# A nanobody against a DUF3783 domain

The surface this nanobody covers, on a DUF3783 domain-containing protein from Oscillospiraceae, consists of a short strand, the helices around it and several adjoining loop residues. All structures and binding effects described here are computed predictions, not measurements.

Target sequence: MTKVLLYNIEKGKAAKIKMLCHKLNIASQTVSKEEFGLKLKSLLGLDDDKTVKADSDFDEEMLYLADFYGAMLNIFLNQLKRQKTPVALKAVKTDTNIEFTSYELYREISAEREVLNNK

Starting nanobody: DVQLVESGGGLVQPGGSLRLSCAASGFTFSATAMGWFRQAPGKEREFIGAINIFGGNLYYAVSEKGRFTISRDNSKNTLYLQMNSLRPEDTAVYYCAADEKYYGLLFLEEEVDYWGQGTLVTVSS

The two are predicted to dock like this:
């Protein structure tokens, strides 16, 4: 099921993003800091593993985009721009990253951003 | 000038395997997300999958999961597609694609910066 996980997004901005999701028939969920150490697959309810890794905190805004198909992803990203709610760190769900915690995902895509910004 | 040159296409029997290569030049390959698309006769181009710059994060279209493997070798500026258990419906022109603007595998056809010319794969008895 298409779903958006929201991280560290201010309440008013998050409400706008969640309303956009609702208009597009996309489920959405704010992830609490206590959950940043859970595996993404567990957050999505794909297993029962409740293990929380320690030292899993980060403060930057992030979106995790699960089960989007091509046209819907582009529509969603364009609407984020149009309504002036951009989020710099965004990643799509993959078979690789679903095994990460939210913190591990943050580390991975932050590293990608640094490489892209320094080209 | 940017070039993406696919190779390794050809005729293969159902159940067979084929490895496609995409040689890249004219941009910083190691800092660029890469992906594969294909276009069957009379159909729209469809996304196969993508790989991040580090090579450890892979995204596949659901229909291709388990049969196709994407990899990259940054020392050779080359992207690969290993295709196994090939079927006649896999017959298509296969395209290499590069996107310099996105990370986190937000690989969208409309946002692709560079396309290869394509290599034909024919799966036939």
């Amino acid at each position: 099921m298409t779903k958006v996980l929201l991280y560290n997004i201010e309440k008013g901005k998050a409400a706008k993003i969640k309303m956009l999701c609702h208009k597009l028939n996309i489920a959405s969920q704010t992830v609490s800091k206590e959950e940043f150490g859970l595996k993404l697959k567990s957050l999505l309810g794909l297993d029962d593993d409740k293990t929380v890794k320690a030292d899993s905190d980060f403060d930057e805004e992030m979106l995790y985009l699960a089960d989007f198909y091509g046209a819907m992803l582009n529509i969603f990203l364009n609407q984020l721009k149009r309504q002036k709610t951009p989020v710099a760190l965004k990643a799509v769900k993959t078979d690789t990253n679903i095994e990460f915690t939210s913190y591990e995902l943050y580390r991975e895509i932050s590293a990608e951003r640094e490489v892209l910004n320094n080209k | 000038d940017v070039q993406l040159v696919e190779s390794g296409g050809g005729l293969v029997q159902p159940g067979g395997s084929l490895r496609l290569s995409c040689a890249a030049s004219g941009f910083t390959f190691s800092a660029t997300a890469m992906g594969w698309f294909r276009q069957a006769p009379g159909k729209e181009r469809e996304f196969i999958g993508a790989i991040n710059i580090f090579g450890g994060n892979l995204y596949y279209a659901v229909s291709e999961k388990g049969r196709f493997t994407i990899s990259r070798d940054n020392s050779k500026n080359t992207l690969y597609l290993q295709m196994n258990s090939l079927r006649p419906e896999d017959t298509a022109v296969y395209y290499c694609a590069a996107d310099e603007k996105y990370y986190g595998l937000l690989f969208l056809e409309e946002e692709v910066d560079y396309w290869g010319q394509g290599t034909l794969v024919t799966v036939s008895s």

Numbering runs sequentially along each chain and follows no antibody scheme. Every mutation is in the nanobody, whose binding loops are CDR1, CDR2 and CDR3. Each trial is compared with the parent sequence, the best design up to that point.

## CDR2 and CDR3 against the helices

Problem 1: Imagine a binder that differs from the parent sequence only by p.Asn52Val. How would its affinity compare?

Solution: Predicted affinity is lower, so Asn52 stays. This CDR2 residue hydrogen-bonds to target Glu108 and Glu112, which a valine side chain cannot do. That may explain the loss, though the variant cannot be placed reliably on the target.

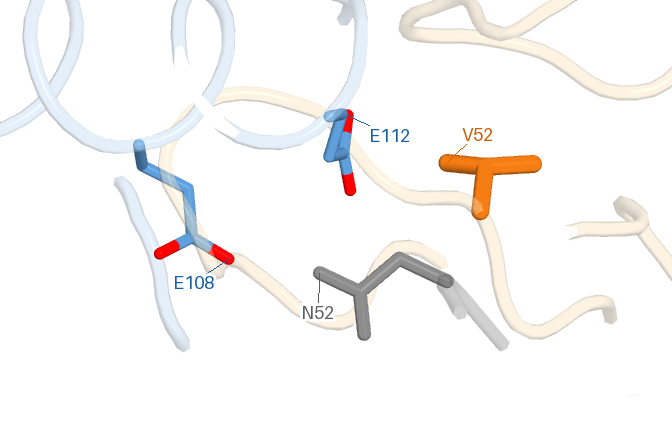
The p.Asn52Val variant is laid onto the parent's pose, with the old side chain gray, the new one orange, and target Glu108 and Glu112 blue. These views use one predicted model apiece and draw its polar contacts as dashes; the text goes by what most predictions agree on, which may be fewer bonds.

Problem 2: Does p.Leu108Glu leave binding intact?

Solution: No, it impairs predicted binding and is dropped. Binder Leu108, in CDR3, rests against target Leu73, Asn74 and Leu77. The variant's position is uncertain, but burying a charge on this largely hydrophobic patch is probably costly.

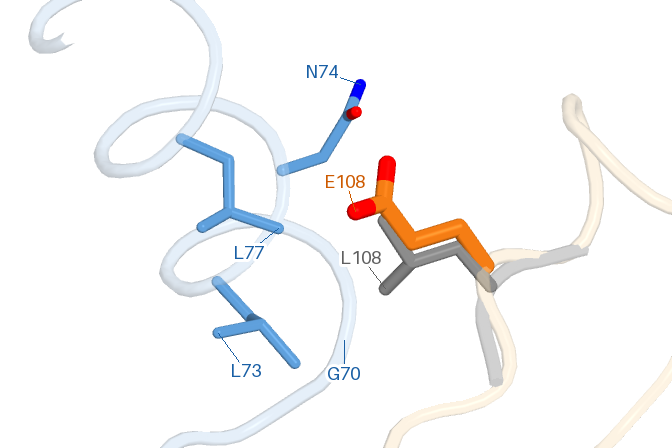
The p.Leu108Glu variant is laid onto the parent's pose beside target Leu73, Asn74 and Leu77.

Problem 3: Is binding preserved in the p.Gly56Arg variant?

Solution: Predicted binding is preserved and improved, and Arg56 enters the parent sequence. This CDR2 position keeps its backbone hydrogen bond to target Thr96 and adds a salt bridge to target Glu108, the likely source of the gain.

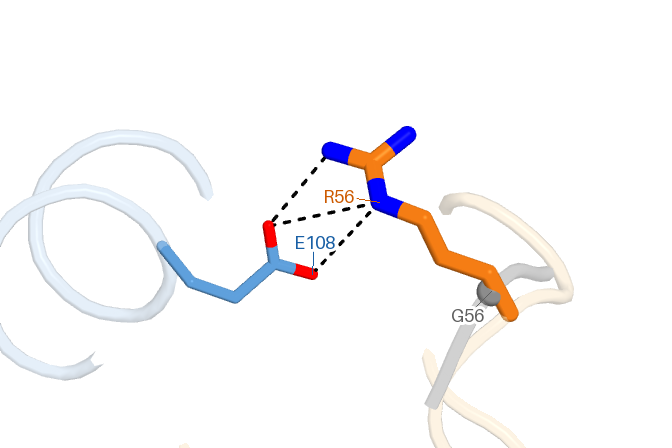
The mutation p.Gly56Arg is shown with target Glu108.

## Along the strand and the segment after it

Problem 4: What is the call on p.Asn57Gln with p.Tyr102Ser: keep, cut or indifferent?

Solution: Keep; computed binding improves, and both join the parent sequence. In CDR2, Asn57 hydrogen-bonds to target Thr94, while the longer Gln57 also bonds to Asn97 and lies against Thr96 and Asn97. In CDR3, Tyr102 has no stable contact, and Ser102 only grazes target Leu116. The trial cannot separate their contributions.

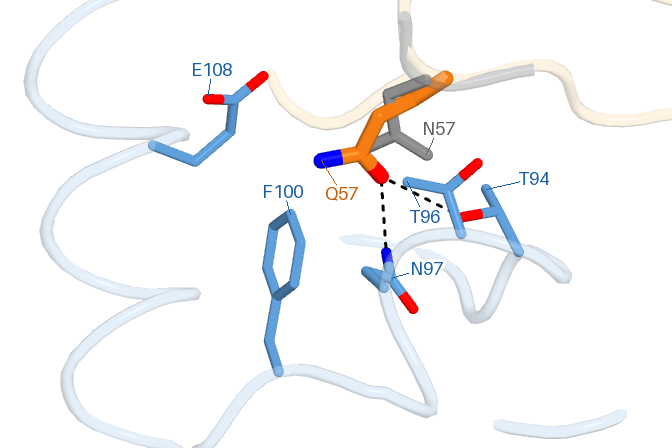
The mutation p.Asn57Gln is shown with target Thr94, Thr96 and Asn97.

Problem 5: How would affinity compare if the only change were p.Gly104Ser?

Solution: It is predicted to be lower, so glycine stays. Gly104 in CDR3 uses its backbone to hydrogen-bond to target Glu112 and the backbone of Val92. Serine keeps the first bond, reaches the target's Lys90 backbone and touches Ala91, but loses the Val92 bond. Even a small side chain seems to disturb the fit.

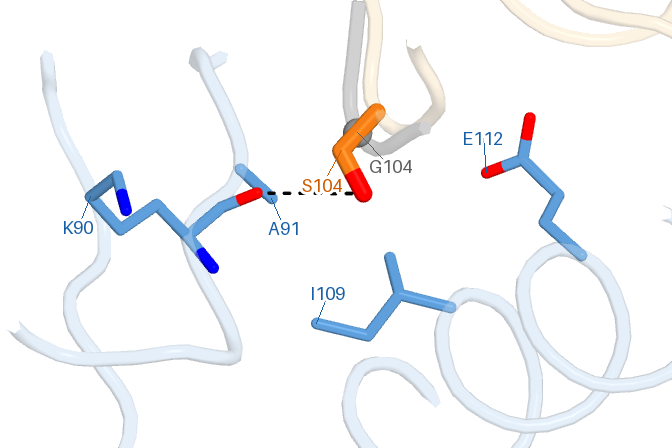
The mutation p.Gly104Ser is shown with target Lys90, Ala91 and Glu112.

Problem 6: Does p.Gln57Pro leave binding intact?

Solution: No, modelled binding is severely impaired, and Gln57 remains. Proline forfeits the hydrogen bonds to target Thr94 and Asn97, merely brushing Thr94. Binder Asn52 loses its bond to target Glu108, and binder Arg56 leans on that glutamate but loses its backbone bond to target Thr96. The rigid ring probably distorts CDR2.

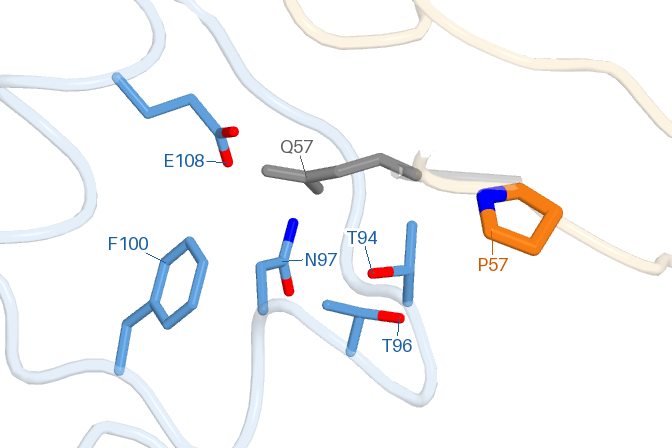
The mutation p.Gln57Pro is shown with target Thr94, Thr96 and Asn97.

## CDR3 across the strand and helices

Problem 7: Is binding preserved with p.Tyr103Phe?

Solution: Yes, predicted binding is essentially preserved, and the parent sequence stands. Binder Tyr103 hydrogen-bonds to the backbone of target Ala88 and nestles against Leu89, Glu112 and Arg113. Phenylalanine loses only the hydrogen bond, suggesting that the ring matters more than the hydroxyl.

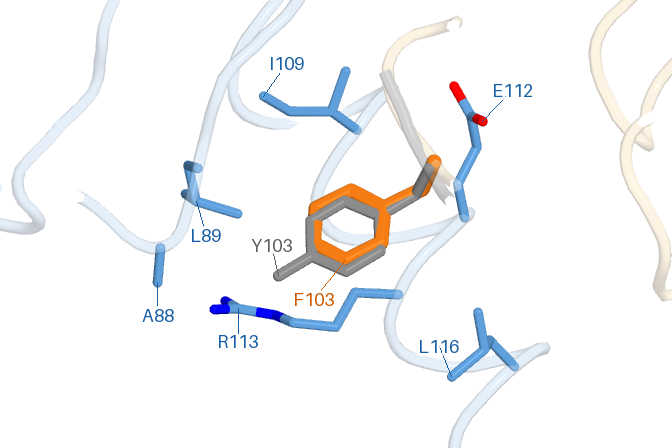
The mutation p.Tyr103Phe is shown with target Ala88, Leu89, Glu112 and Arg113.

Problem 8: Keep, cut or indifferent for p.Leu108His?

Solution: Cut; predicted binding worsens. Histidine still touches target Leu77 but leaves Leu73, and hydrogen-bonds to Asn74 and Asn78. Elsewhere, binder Gln57, Tyr59 and Ala61 gain contacts with target Glu108, Leu73 and Gly70 respectively, while binder Lys65 loses a salt bridge to target Asp95. As with glutamate, a polar side chain appears to suit this patch less well than leucine.

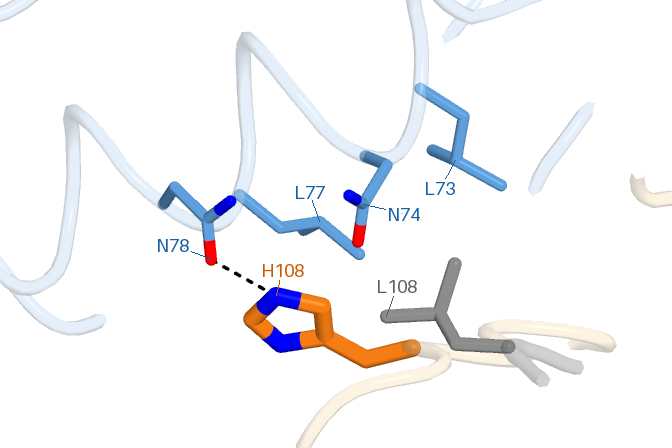
The mutation p.Leu108His is shown with target Leu73, Asn74, Leu77 and Asn78.

Problem 9: Imagine p.Tyr103Lys and p.Leu106Trp together. How would affinity compare?

Solution: Computed affinity is far lower, and neither is kept. Lys103 gives up the tyrosine's contacts and only skims target Lys90, Arg113, Leu116 and Asn117. Binder Leu106 touches target Lys90, whereas tryptophan also covers Leu73, Leu77, Ala91 and Val92. Meanwhile, binder Gly104 loses its backbone bonds, and binder Asn52 no longer rests on target Glu112. The missing ring, the added bulk or both could be responsible.

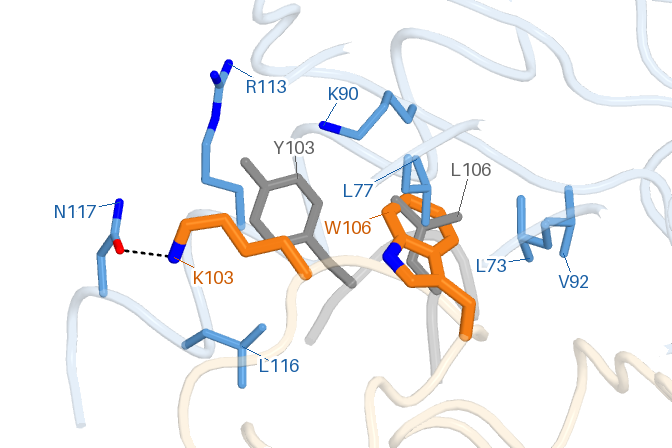
The mutations p.Tyr103Lys and p.Leu106Trp are shown with target Leu73, Lys90, Val92 and Arg113.

## Around target Val92

Problem 10: Does p.Tyr59Ile leave binding intact?

Solution: Yes, and it improves predicted binding, so Ile59 joins the parent sequence. Tyr59 in CDR2 touches target Val92 and hydrogen-bonds to the backbone of Phe68. Isoleucine keeps only the Val92 contact, so the contacts alone do not explain the gain.

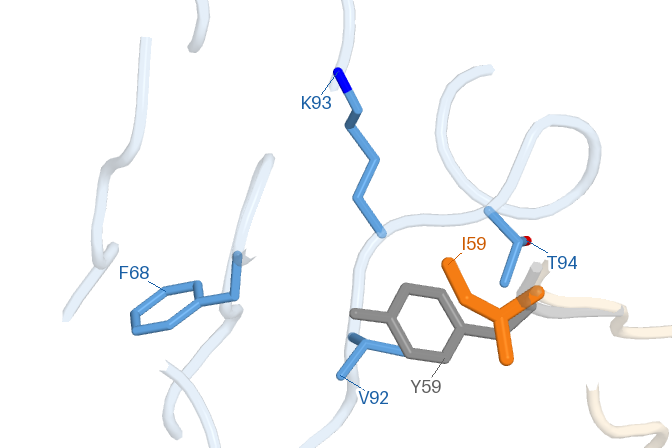
The mutation p.Tyr59Ile is shown with target Phe68 and Val92.

Problem 11: With binder Ile59 in place, is binding preserved in the p.Gln57Pro variant?

Solution: No, predicted binding is again greatly reduced, and glutamine stays. The hydrogen bonds to target Thr94 and Asn97 vanish, as does binder Arg56's backbone bond to target Thr96. Binder Phe54 and Tyr103 also part from target Val115 and Leu89 respectively. New contacts, from binder Arg56 to target Thr96 and Phe100 and from binder Ala31 to target Lys119, apparently cannot compensate.

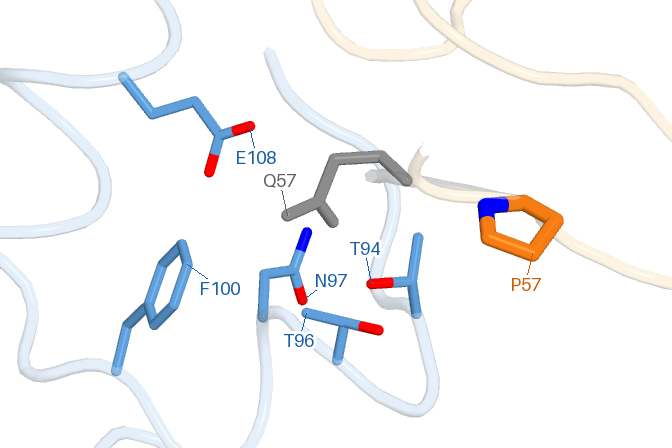
The mutation p.Gln57Pro is shown with target Thr94, Thr96, Asn97 and Phe100.

Problem 12: What is the call on p.Gly104Ile: keep, cut or indifferent?

Solution: Cut; modelled binding worsens sharply. Isoleucine presses against target Ala91, Glu108, Ile109 and Glu112, but the backbone bond to Val92 disappears, along with binder Asn52's bond to target Glu108. The added contacts probably reflect crowding where CDR3 runs close to the target.

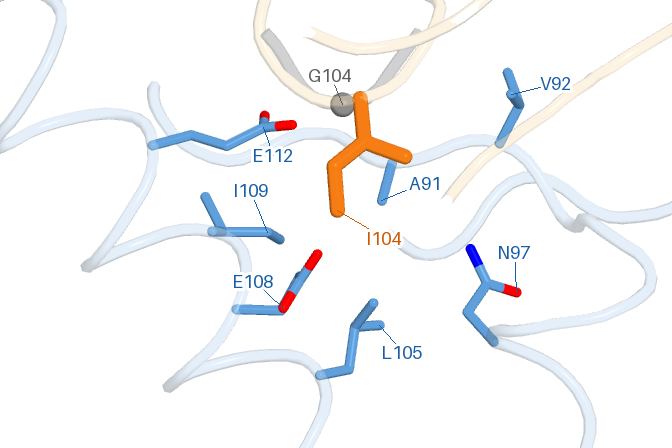
The mutation p.Gly104Ile is shown with target Ala91, Val92, Glu108, Ile109 and Glu112.

## The helical faces and the target's C-terminus

Problem 13: Suppose the parent sequence, now carrying Ile59, receives only p.Tyr103Phe. How would affinity compare?

Solution: Expected affinity is roughly unchanged, and tyrosine remains. The ring again holds its place against target Leu89, Glu112 and Arg113, and the lost bond to Ala88 again seems dispensable.

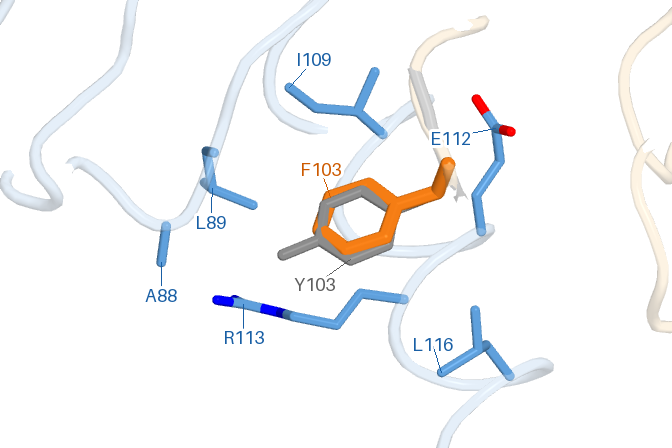
The mutation p.Tyr103Phe is shown with target Ala88, Leu89, Glu112 and Arg113.

Problem 14: Does p.Glu100Asp leave binding intact?

Solution: Yes, predicted binding is essentially untouched, and the parent sequence keeps Glu100. Either acid at this CDR3 position makes a salt bridge and a backbone hydrogen bond with target Lys119. The flexible lysine plausibly accommodates the shorter side chain.

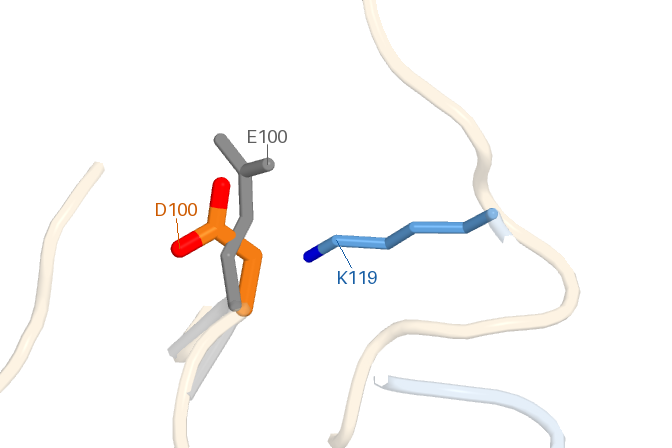
The mutation p.Glu100Asp is shown with target Lys119.

Problem 15: Is binding preserved when p.Ile59Val accompanies p.Gly104Gln?

Solution: No, computed binding is greatly reduced, and both are dropped. The smaller Val59 loses steady contact with target Val92. Gln104 retains glycine's backbone bonds, touches target Ala91 and Ile109, and adds a hydrogen bond to Glu112. Binder Tyr103 now meets target Ile109, while binder Asn52 stops resting on target Glu112. Lost packing at position 59 or crowding at 104 may be to blame, but neither is isolated.

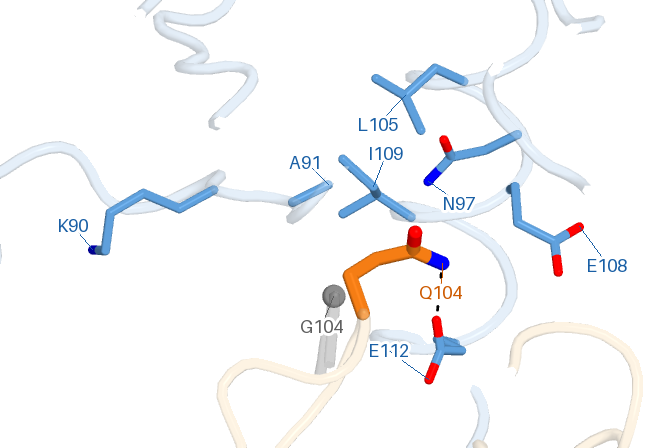
The mutation p.Gly104Gln is shown with target Ala91, Ile109 and Glu112.

Problem 16: Keep, cut or indifferent for p.Glu110Arg?

Solution: Indifferent; predicted binding is flat, so Glu110 stays. This CDR3 residue hydrogen-bonds to target Asn74, and arginine bonds to both Asn74 and Asn78. Neutral amides can donate or accept hydrogen bonds, which may be why either charge is tolerated.

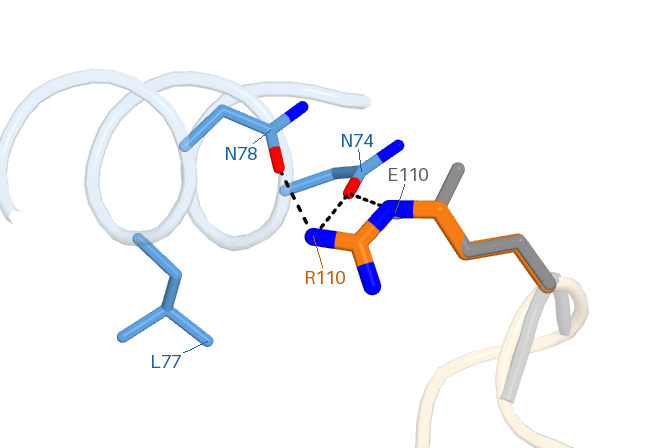
The mutation p.Glu110Arg is shown with target Asn74, Leu77 and Asn78.

Problem 17: Imagine a binder that differs only by p.Asn52Gly. How would its affinity compare?

Solution: Predicted affinity is lower, and asparagine is retained. Binder Asn52 hydrogen-bonds to target Glu108 and lies against Glu112, whereas glycine makes no lasting contact. Together with the valine result, this suggests a need for a hydrogen-bond donor beside these acids.

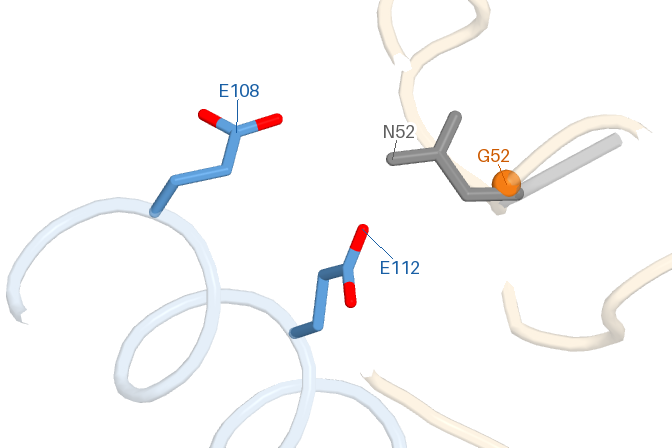
The mutation p.Asn52Gly is shown with target Glu108 and Glu112.

## The whole interface

The best design overall carries p.Gly56Arg, p.Asn57Gln, p.Tyr59Ile and p.Tyr102Ser. It is predicted to bind far better than the starting nanobody, and its interface is modelled with confidence.

Final nanobody: DVQLVESGGGLVQPGGSLRLSCAASGFTFSATAMGWFRQAPGKEREFIGAINIFGRQLIYAVSEKGRFTISRDNSKNTLYLQMNSLRPEDTAVYYCAADEKSYGLLFLEEEVDYWGQGTLVTVSS

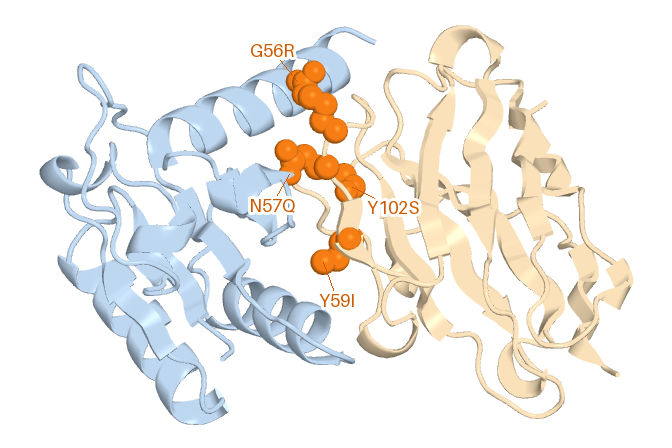
The final complex shows the target in pale blue and the binder in pale orange, with side chains that differ from the start as orange spheres.

In CDR2, the predictions favor polar partners for the target's acidic helix: a hydrogen-bonding Asn52 and a positive Arg56, both facing target Glu108. They also favor isoleucine over tyrosine at position 59, against target Val92. Gln57 reaches target Thr94 and Asn97, though its advantage over asparagine is seen only alongside binder Ser102. Binder Ile53 and Phe54 supply hydrophobic contact around target Val115 but are untested.

In CDR3, the predictions favor an aromatic ring at 103, glycine at 104 beside the target's strand, and a hydrophobic leucine at 108 near target Leu73. Position 100 accepts either acid, and position 110 accepts glutamate or arginine. They argue against proline at 57, valine or glycine at 52, a side chain at 104, polar residues at 108, and Lys103 combined with Trp106. Extra contacts offer little predicted benefit on this surface when they displace backbone hydrogen bonds or hydrophobic packing already in place.